# Mutants of a nanobody against a cyanobacterial RNA-binding protein

Target, an RNA-binding protein from Cyanophyceae: MDDKVQQGESWLENLLQLSGLDASVKHEAAHMADDGSCWIEIDASSLTPEQIQALTGSHGEVLDSMQYLINTTLNLGKQEGSQQPYTIELNGYRARRQAELKQIAENAVNRVLETGEEYEIPSLSSAERRQVHTYLKDYEHIKTESRGQEPDRRLVVRRLD

Starting nanobody, numbered sequentially along the chain: QVQLQESGGGLVQAGGSLRLSCKASGITVSNLAMTWYRQAPGKERELVALIIPGGFTLTVDSVKGRFTISRDNVQNTVYLEMNNLKPEDTAVYYCNAHDEETGKNYWGQGTQVTVSS

Modelled complex:
């Protein structure tokens, strides 16, 4: 592990402390993933279920916001090739949700291809909509777009004629 | 065309108050993570406060209890209410909008806040 891991861990611990939460980083879980992202995990062992929910958000939006902040702050002013992407995990949320989103995306494609009608996926966070857009990007004859305003913003999957 | 315009900065005595505004066009502030950053002379740009879709907010400890971020979805504007200002709050304040769905970032030009003792 290099100094990028230490930078990310220190930044996240400082954010958690500044937010007034008695939470720390799970240092043994930190690692560089195969996609080049530095994974950093919040240690849930000292948190109540209510605190875990508050740090996660209903659909991961709080966790996503912390991830946005670390990426923006630690990469500010750096050129594209010098940037270090970070992923913030809490209580297995991202791994579990990633599998769920893949299933949701594939179900939506199957529904659209079977019926010919567009299909709306409600209740996804902005990061989740990005993941589904990315999963579906390479599907031939499928187009996705988001409609509406938060909190009712939805991902629409449709066939491209 | 996306544009963020900060306003409300200026010279203020220590202990005073200011309200910064970030008016957006070409995007909808309720759909995006909206952030205030500041940059003091000779220092790196640092986080001050954030508001995300759904209304959750964060404020860094150095300004907690003194600064409040909020948003007005009708006016498409994000605010930073700054109270009990200190000379160390002197900086250029920047509004940032991040669209997690597209990965795009938008920055304003900044507004100067100067706090005299």
């Amino acid at each position: 592990m290099d100094d990028k891991v230490q930078q990310g861990e220190s930044w996240l611990e400082n954010l958690l402390q500044l937010s007034g939460l008695d939470a720390s980083v799970k240092h043994e879980a930190a690692h560089m993933a195969d996609d080049g992202s530095c994974w950093i995990e919040i240690d849930a062992s000292s948190l109540t279920p209510e605190q875990i929910q508050a740090l996660t958000g209903s659909h991961g939006e709080v966790l996503d916001s912390m991830q946005y902040l670390i990426n923006t702050t630690l990469n500010l002013g750096k050129q594209e090739g010098s940037q270090q992407p970070y992923t913030i995990e809490l209580n297995g949320y991202r791994a579990r949700r990633q599998a769920e989103l893949k299933q949701i995306a594939e179900n939506a494609v199957n529904r659209v291809l079977e019926t010919g009608e567009e299909y709306e996926i409600p209740s996804l966070s902005s990061a989740e909509r990005r993941q589904v857009h990315t999963y579906l990007k390479d599907y031939e004859h499928i187009k996705t777009e988001s409609r509406g305003q938060e909190p009712d913003r939805r991902l629409v999957v449709r066939r491209l004629d | 065309q996306v544009q963020l315009q900060e306003s409300g900065g200026g010279l203020v005595q220590a202990g005073g108050s200011l309200r910064l505004s970030c008016k957006a066009s070409g995007i909808t502030v309720s759909n995006l993570a909206m952030t205030w950053y500041r940059q003091a002379p000779g220092k790196e740009r640092e986080l001050v406060a954030l508001i995300i879709p759904g209304g959750f907010t964060l404020t860094v400890d150095s300004v907690k209890g003194r600064f409040t971020i909020s948003r007005d979805n009708v006016q498409n504007t994000v605010y930073l209410e700054m109270n009990n200002l200190k000379p160390e709050d002197t900086a250029v304040y920047y509004c940032n909008a991040h669209d997690e769905e597209t990965g795009k970032n938008y920055w304003g030009q900044g507004t100067q806040v100067t706090v005299s003792s």

No binding has been measured here: structures and effects alike are computed.

The site on the target has two characters. One part is greasy, built from helix residues Leu15, Leu18, Val62, Met66 and Leu69, with Tyr68 beside them. The other is charged: Arg129, Arg130 and Arg153 are basic, while Glu61, Asp64 and Glu150 are acidic. In the starting model, the nanobody's CDR2 lies over the greasy part, and Glu101 in CDR3 forms salt bridges with target Arg129 and Arg153. This nanobody is the first reference.

## Alanine in place of Phe56, phenylalanine in place of Asn96

In the reference, Phe56 (CDR2) packs against target Val62, and Asn96 (CDR3) hydrogen-bonds to target Tyr68. What does the double swap do?

The mutant is a poorer predicted binder, so the reference stands. Its modelled pose is too uncertain to show new contacts. Alanine is much smaller than phenylalanine and phenylalanine cannot replace asparagine's hydrogen bond, so either loss may matter; the pair cannot be separated.

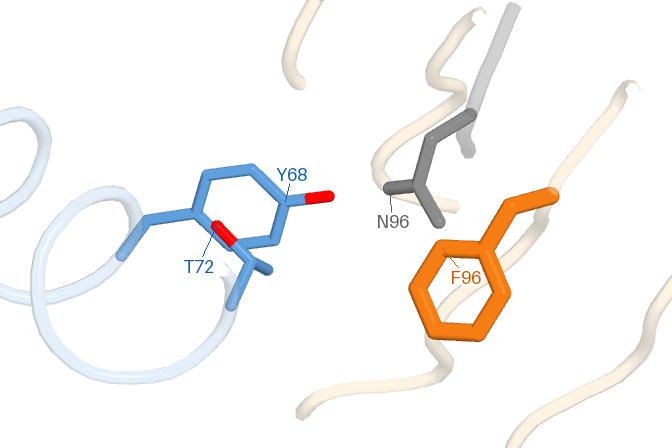
Phenylalanine in place of Asn96, with target Tyr68 and Thr72; old side chain gray, new one orange, target residues blue. In every panel, a dashed line is a polar contact in that particular model; the description keeps to bonds found in a majority of the models.

## Proline in place of Glu100

Glu100, in CDR3, packs against target Ser126 and Ala127. Can proline take its place?

Predicted affinity is about level, and the reference is kept. Pro100 still packs on Ser126 and Ala127, and its backbone now hydrogen-bonds to Arg130. The pose shifts: Ala33 gains contacts with Ser65 and Leu69, while Asn31 loses its hydrogen bond to the backbone of Glu150. Gains and losses may roughly cancel.

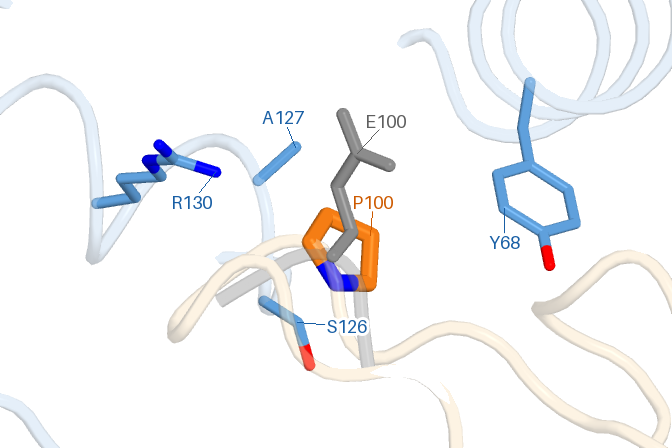
Proline in place of Glu100, with target Tyr68, Ser126, Ala127 and Arg130.

## Aspartate in place of Glu101, glutamine in place of Asn105

Glu101 forms salt bridges with target Arg129 and Arg153 and hydrogen bonds with His133 and Ser146. Asn105, also in CDR3, hydrogen-bonds to Tyr68. Both replacements are chemically close to the originals. Is close enough?

The swaps are together predicted to impair binding, and the reference is unchanged. No trustworthy pose emerges. Aspartate keeps the negative charge but is shorter, so it may reach the arginines less well; the glutamine could also contribute.

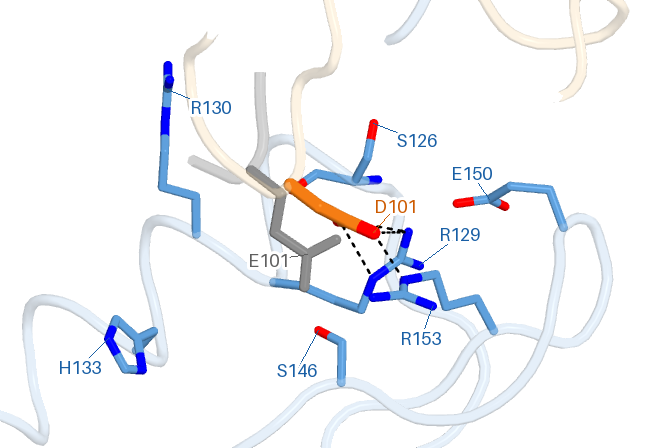
Aspartate in place of Glu101, with target Ser126, Arg129, Arg130, His133, Ser146, Glu150 and Arg153.

## Tyrosine in place of His98

His98 (CDR3) packs on target Tyr68. Would a larger aromatic ring serve as well?

Predicted affinity is lower, and His98 stays. The model does not settle on a reliable arrangement, so the contacts cannot explain the result. Tyrosine's extra size may fit poorly here.

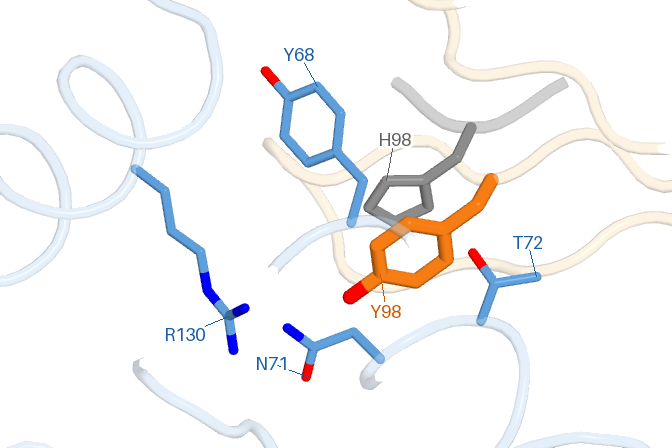
Tyrosine in place of His98, with target Tyr68, Asn71, Thr72 and Arg130.

## Isoleucine in place of Ala33, glycine in place of Ile52

Ala33 (CDR1) only grazes target Tyr68, whereas Ile52 (CDR2) packs on Glu61, Val62 and Ser65. What follows when bulk is added at one position and removed at the other?

This mutant is a better predicted binder and becomes the reference, carrying Ile33 and Gly52 forward. Ile33 packs on Ser65 and Tyr68, while Gly52 retains only a slight touch on Ser65. Hydrogen bonds from Asn31 to the Glu150 backbone and from Glu101 to His133 disappear. The new greasy contact at 33 may help, though the swaps came together.

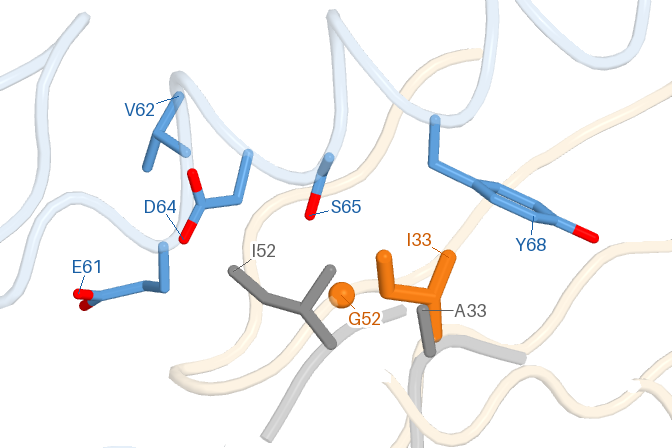
Isoleucine in place of Ala33 and glycine in place of Ile52, with target Glu61, Val62, Asp64, Ser65 and Tyr68.

## Alanine in place of Ile33, threonine in place of Gly52

Ile33 now packs on Ser65 and Tyr68, and Gly52 lightly meets Ser65. Does it matter if position 33 shrinks again while 52 gains a small polar side chain?

Predicted affinity hardly moves, so the reference keeps Ile33 and Gly52. Ala33 and Thr52 make only slight contacts, and Phe56 no longer packs on Ser65, but the backbone of Gly54 gains a hydrogen bond to Glu61. That gain may offset the losses.

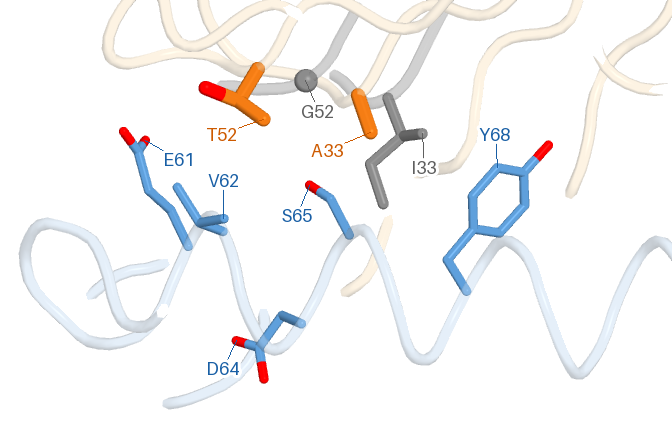
Alanine in place of Ile33 and threonine in place of Gly52, with target Glu61, Val62, Asp64, Ser65 and Tyr68.

## Alanine in place of Asp99, lysine in place of Gly103

Asp99 has no steady contact with the target, and Gly103 just reaches Arg130; both sit in CDR3. What happens when a negative charge goes and a positive one arrives?

The result is a poorer predicted binder, and the reference remains. Its pose is not dependable. Lysine near Arg130 would set two positive charges close together, a plausible cost, but the loss of Asp99 cannot be ruled out as a cause.

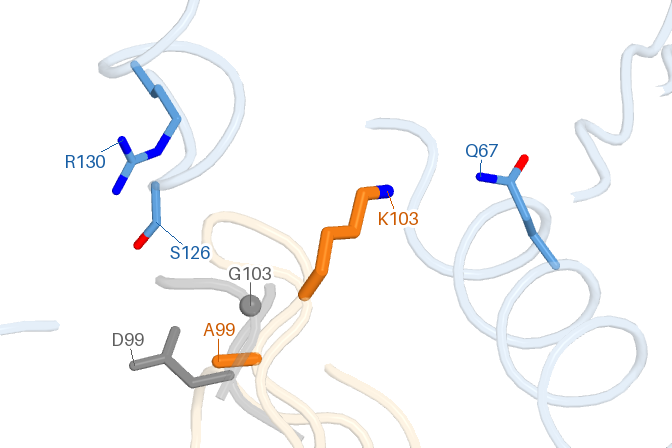
Lysine in place of Gly103 and alanine in place of Asp99, with target Gln67, Ser126 and Arg130.

## Leucine in place of Glu100

In this reference, Glu100 packs on Ser126 and Ala127, its backbone hydrogen-bonds to Arg130, and its negative charge lies near target Asp64. Does removing that charge help?

Leucine is predicted to impair binding, so Glu100 remains. Leu100 packs on Asp64, Ser126 and Ala127, but the backbone hydrogen bond is gone. Relief from the like charges does not pay off, and the contacts do not clearly show why.

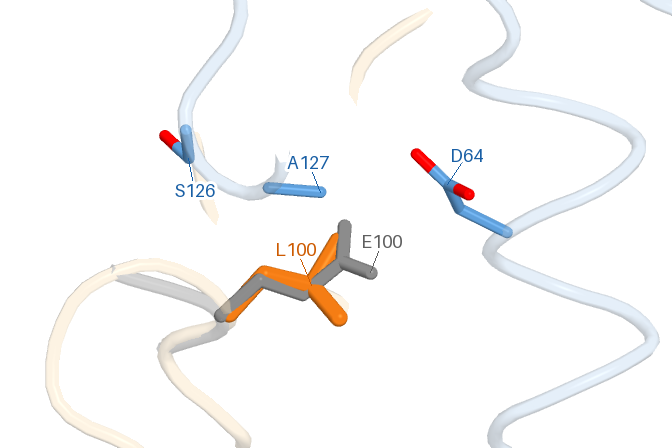
Leucine in place of Glu100, with target Asp64, Ser126 and Ala127.

## Phenylalanine in place of Leu58

Leu58, in CDR2, packs on target Leu15. How does a larger, aromatic side chain fare?

Predicted affinity is much higher, and Phe58 joins the reference. It packs on both Leu15 and Leu69. Nearby, Leu50 gains Tyr68 and Phe56 gains Leu69; Glu101 regains its hydrogen bond to His133, while Asn96 loses its own to Tyr68. As this is a single swap, the gain belongs to it, probably through wider greasy contact.

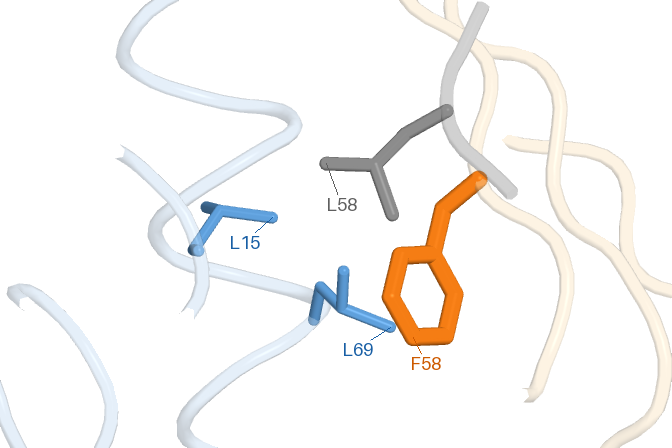
Phenylalanine in place of Leu58, with target Leu15 and Leu69.

## Threonine in place of Gly52, phenylalanine in place of Asn105

Gly52 touches Ser65 lightly, and Asn105 does the same with Tyr68. Can larger side chains make more of these places?

The double mutant is a far poorer predicted binder; the reference holds. Thr52 and Phe105 still make only slight contacts, and Pro53 loses its packing on Glu61. These modest changes do not explain so large a drop.

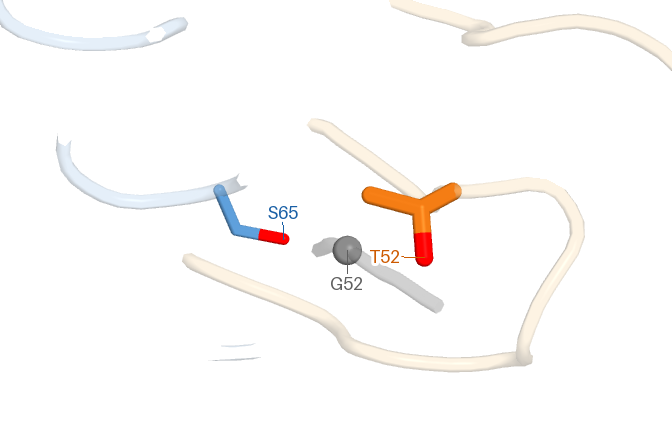
Threonine in place of Gly52, with target Ser65.

## Leucine in place of Thr28, serine in place of Asn105

Thr28 (CDR1) packs on target Glu150, and Asn105 lightly touches Tyr68. What if the first turns greasy and the second shrinks?

Predicted affinity is about the same, and neither swap is adopted. Leu28 has no steady contact, Ser105 still grazes Tyr68, and Glu101 no longer packs on His133. Thr28's contact may therefore contribute little.

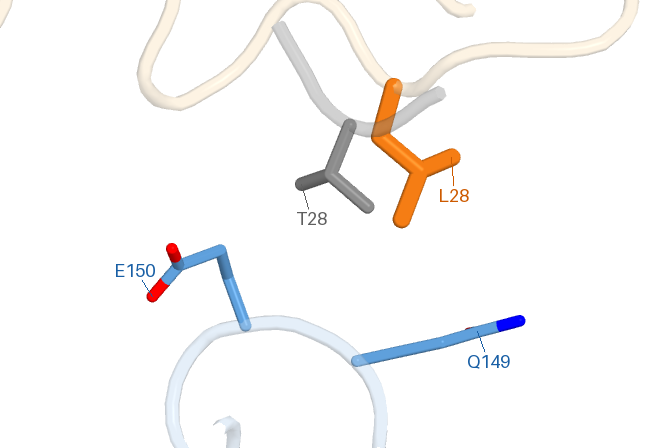
Leucine in place of Thr28, with target Gln149 and Glu150.

## Isoleucine in place of Gly54, tyrosine in place of Gly103

Gly54 (CDR2) slightly touches Glu61 and Val62, and Gly103 barely meets Arg130. Is it useful to fill both spots?

Together the swaps are predicted to impair binding severely, and both glycines stay. Ile54 does pack on Glu61, and Tyr103 on Arg130. Yet Asn31 loses its hydrogen bond to Glu150, Pro53 its contact with Glu61, and Phe56 its contact with Met66. The added bulk may disturb these neighbors.

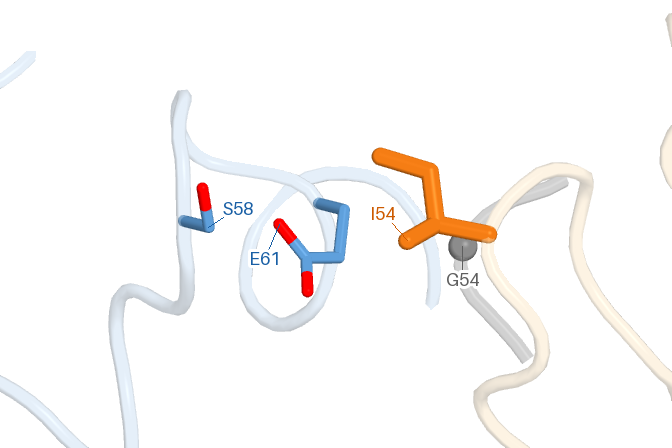
Isoleucine in place of Gly54, with target Ser58 and Glu61, the old binder laid onto the new pose.

## Glutamate in place of Thr28, tyrosine in place of Phe56

Thr28 packs on Glu150. Phe56 packs on Leu15, Val62, Ser65, Met66 and Leu69. What do a new charge and an added hydroxyl do?

Predicted affinity is far lower, and the reference is untouched. Glu28 packs on Gln149, while Tyr56 keeps only Val62 and Ser65. Tyrosine's polar hydroxyl may sit badly among greasy residues, although Glu28 may share the blame.

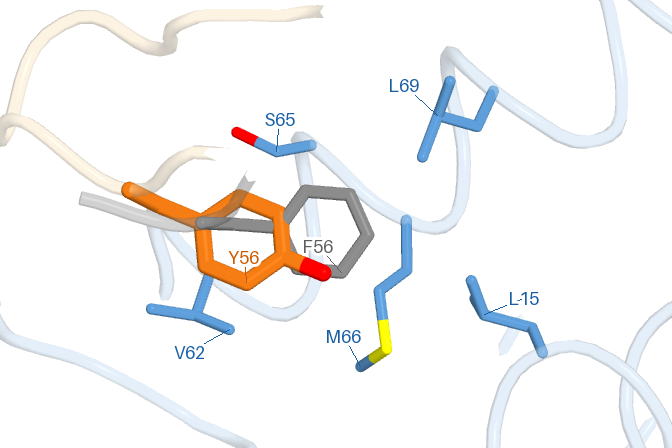
Tyrosine in place of Phe56, with target Leu15, Val62, Ser65, Met66 and Leu69.

## Aspartate in place of Gly52

Gly52 makes only a slight contact with Ser65. Can this position carry a negative charge?

Aspartate alone gives a much poorer predicted binder, so Gly52 stays. The modelled pose is unreliable. Target Glu61 lies nearby, and repulsion between like charges is a likely reason.

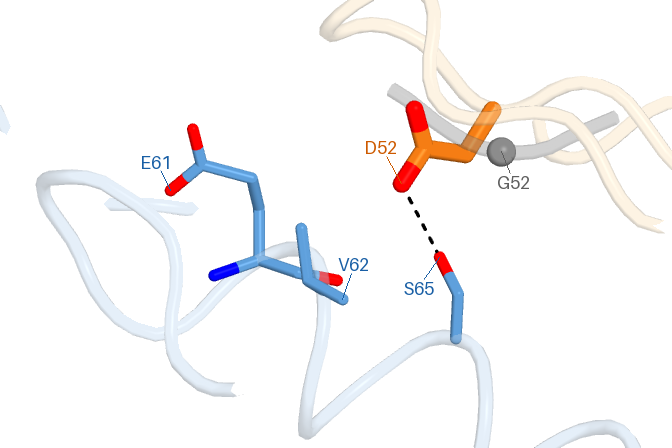
Aspartate in place of Gly52, with target Glu61, Val62 and Ser65.

## Tyrosine in place of Leu32, glutamate in place of Gly103

Leu32 (CDR1) has no steady target contact, and Gly103 just touches Arg130. What does this pair change?

It is a better predicted binder, and Tyr32 and Glu103 enter the reference. Glu103 packs on Arg130 and forms a salt bridge with it; Tyr32 still lacks a steady contact. Hydrogen bonds from Asn31 to Glu150 and from the Glu100 backbone to Arg130 are lost. Opposite charges at 103 probably help, but Tyr32 is not tested apart.

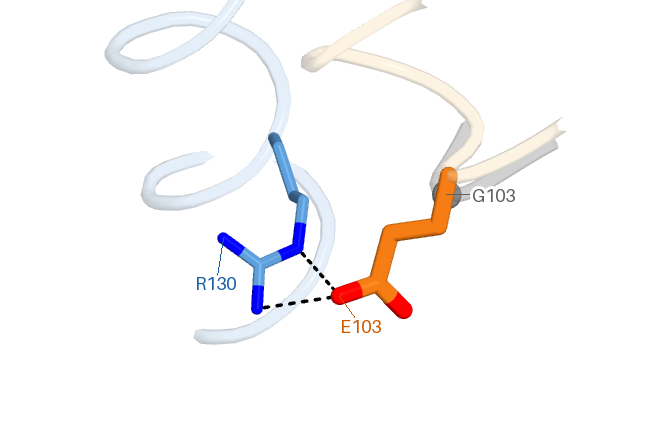
Glutamate in place of Gly103, with target Arg130.

## The overall best design

The best design carries Tyr32, Ile33, Gly52, Phe58 and Glu103, and its predicted affinity is far higher than the starting nanobody's.

Final nanobody: QVQLQESGGGLVQAGGSLRLSCKASGITVSNYIMTWYRQAPGKERELVALIGPGGFTFTVDSVKGRFTISRDNVQNTVYLEMNNLKPEDTAVYYCNAHDEETEKNYWGQGTQVTVSS

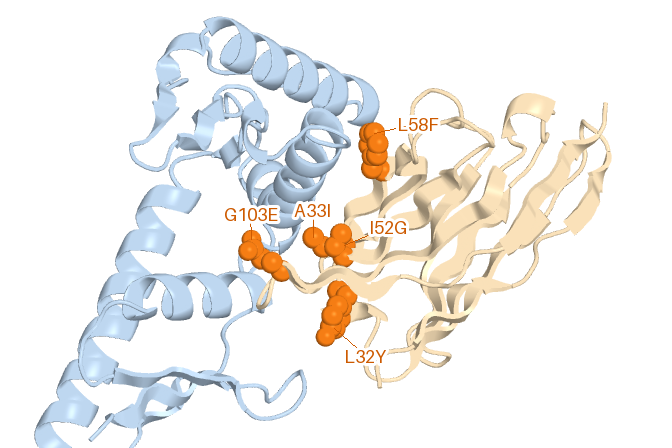
The whole final complex, target pale blue and binder pale orange, with side chains that differ from the start as orange spheres.

## What this target wants from a binder

The predictions favor a greasy, aromatic CDR2 against Leu15, Val62, Met66 and Leu69. Phe58 has the clearest support, as a single swap with a large gain. Phe56 looks important too, since both mutants that replace it fare worse, though each carries a second swap.

They also favor negative charge in CDR3 facing the arginines: Glu101 toward Arg129 and Arg153, and Glu103 toward Arg130. At 103, lysine and tyrosine appear only in poorer mutants, again with partners. His98 is preferred to tyrosine against Tyr68. At 100, glutamate and proline are about equal, and leucine is worse.

Near Glu61, avoid a negative charge at position 52, where glycine serves well; threonine there gives mixed results in combination. Bulk at Gly54 is suspect but not isolated. Ile33 arrives with a gain, yet returning to alanine alongside Thr52 costs little, so its own value remains open.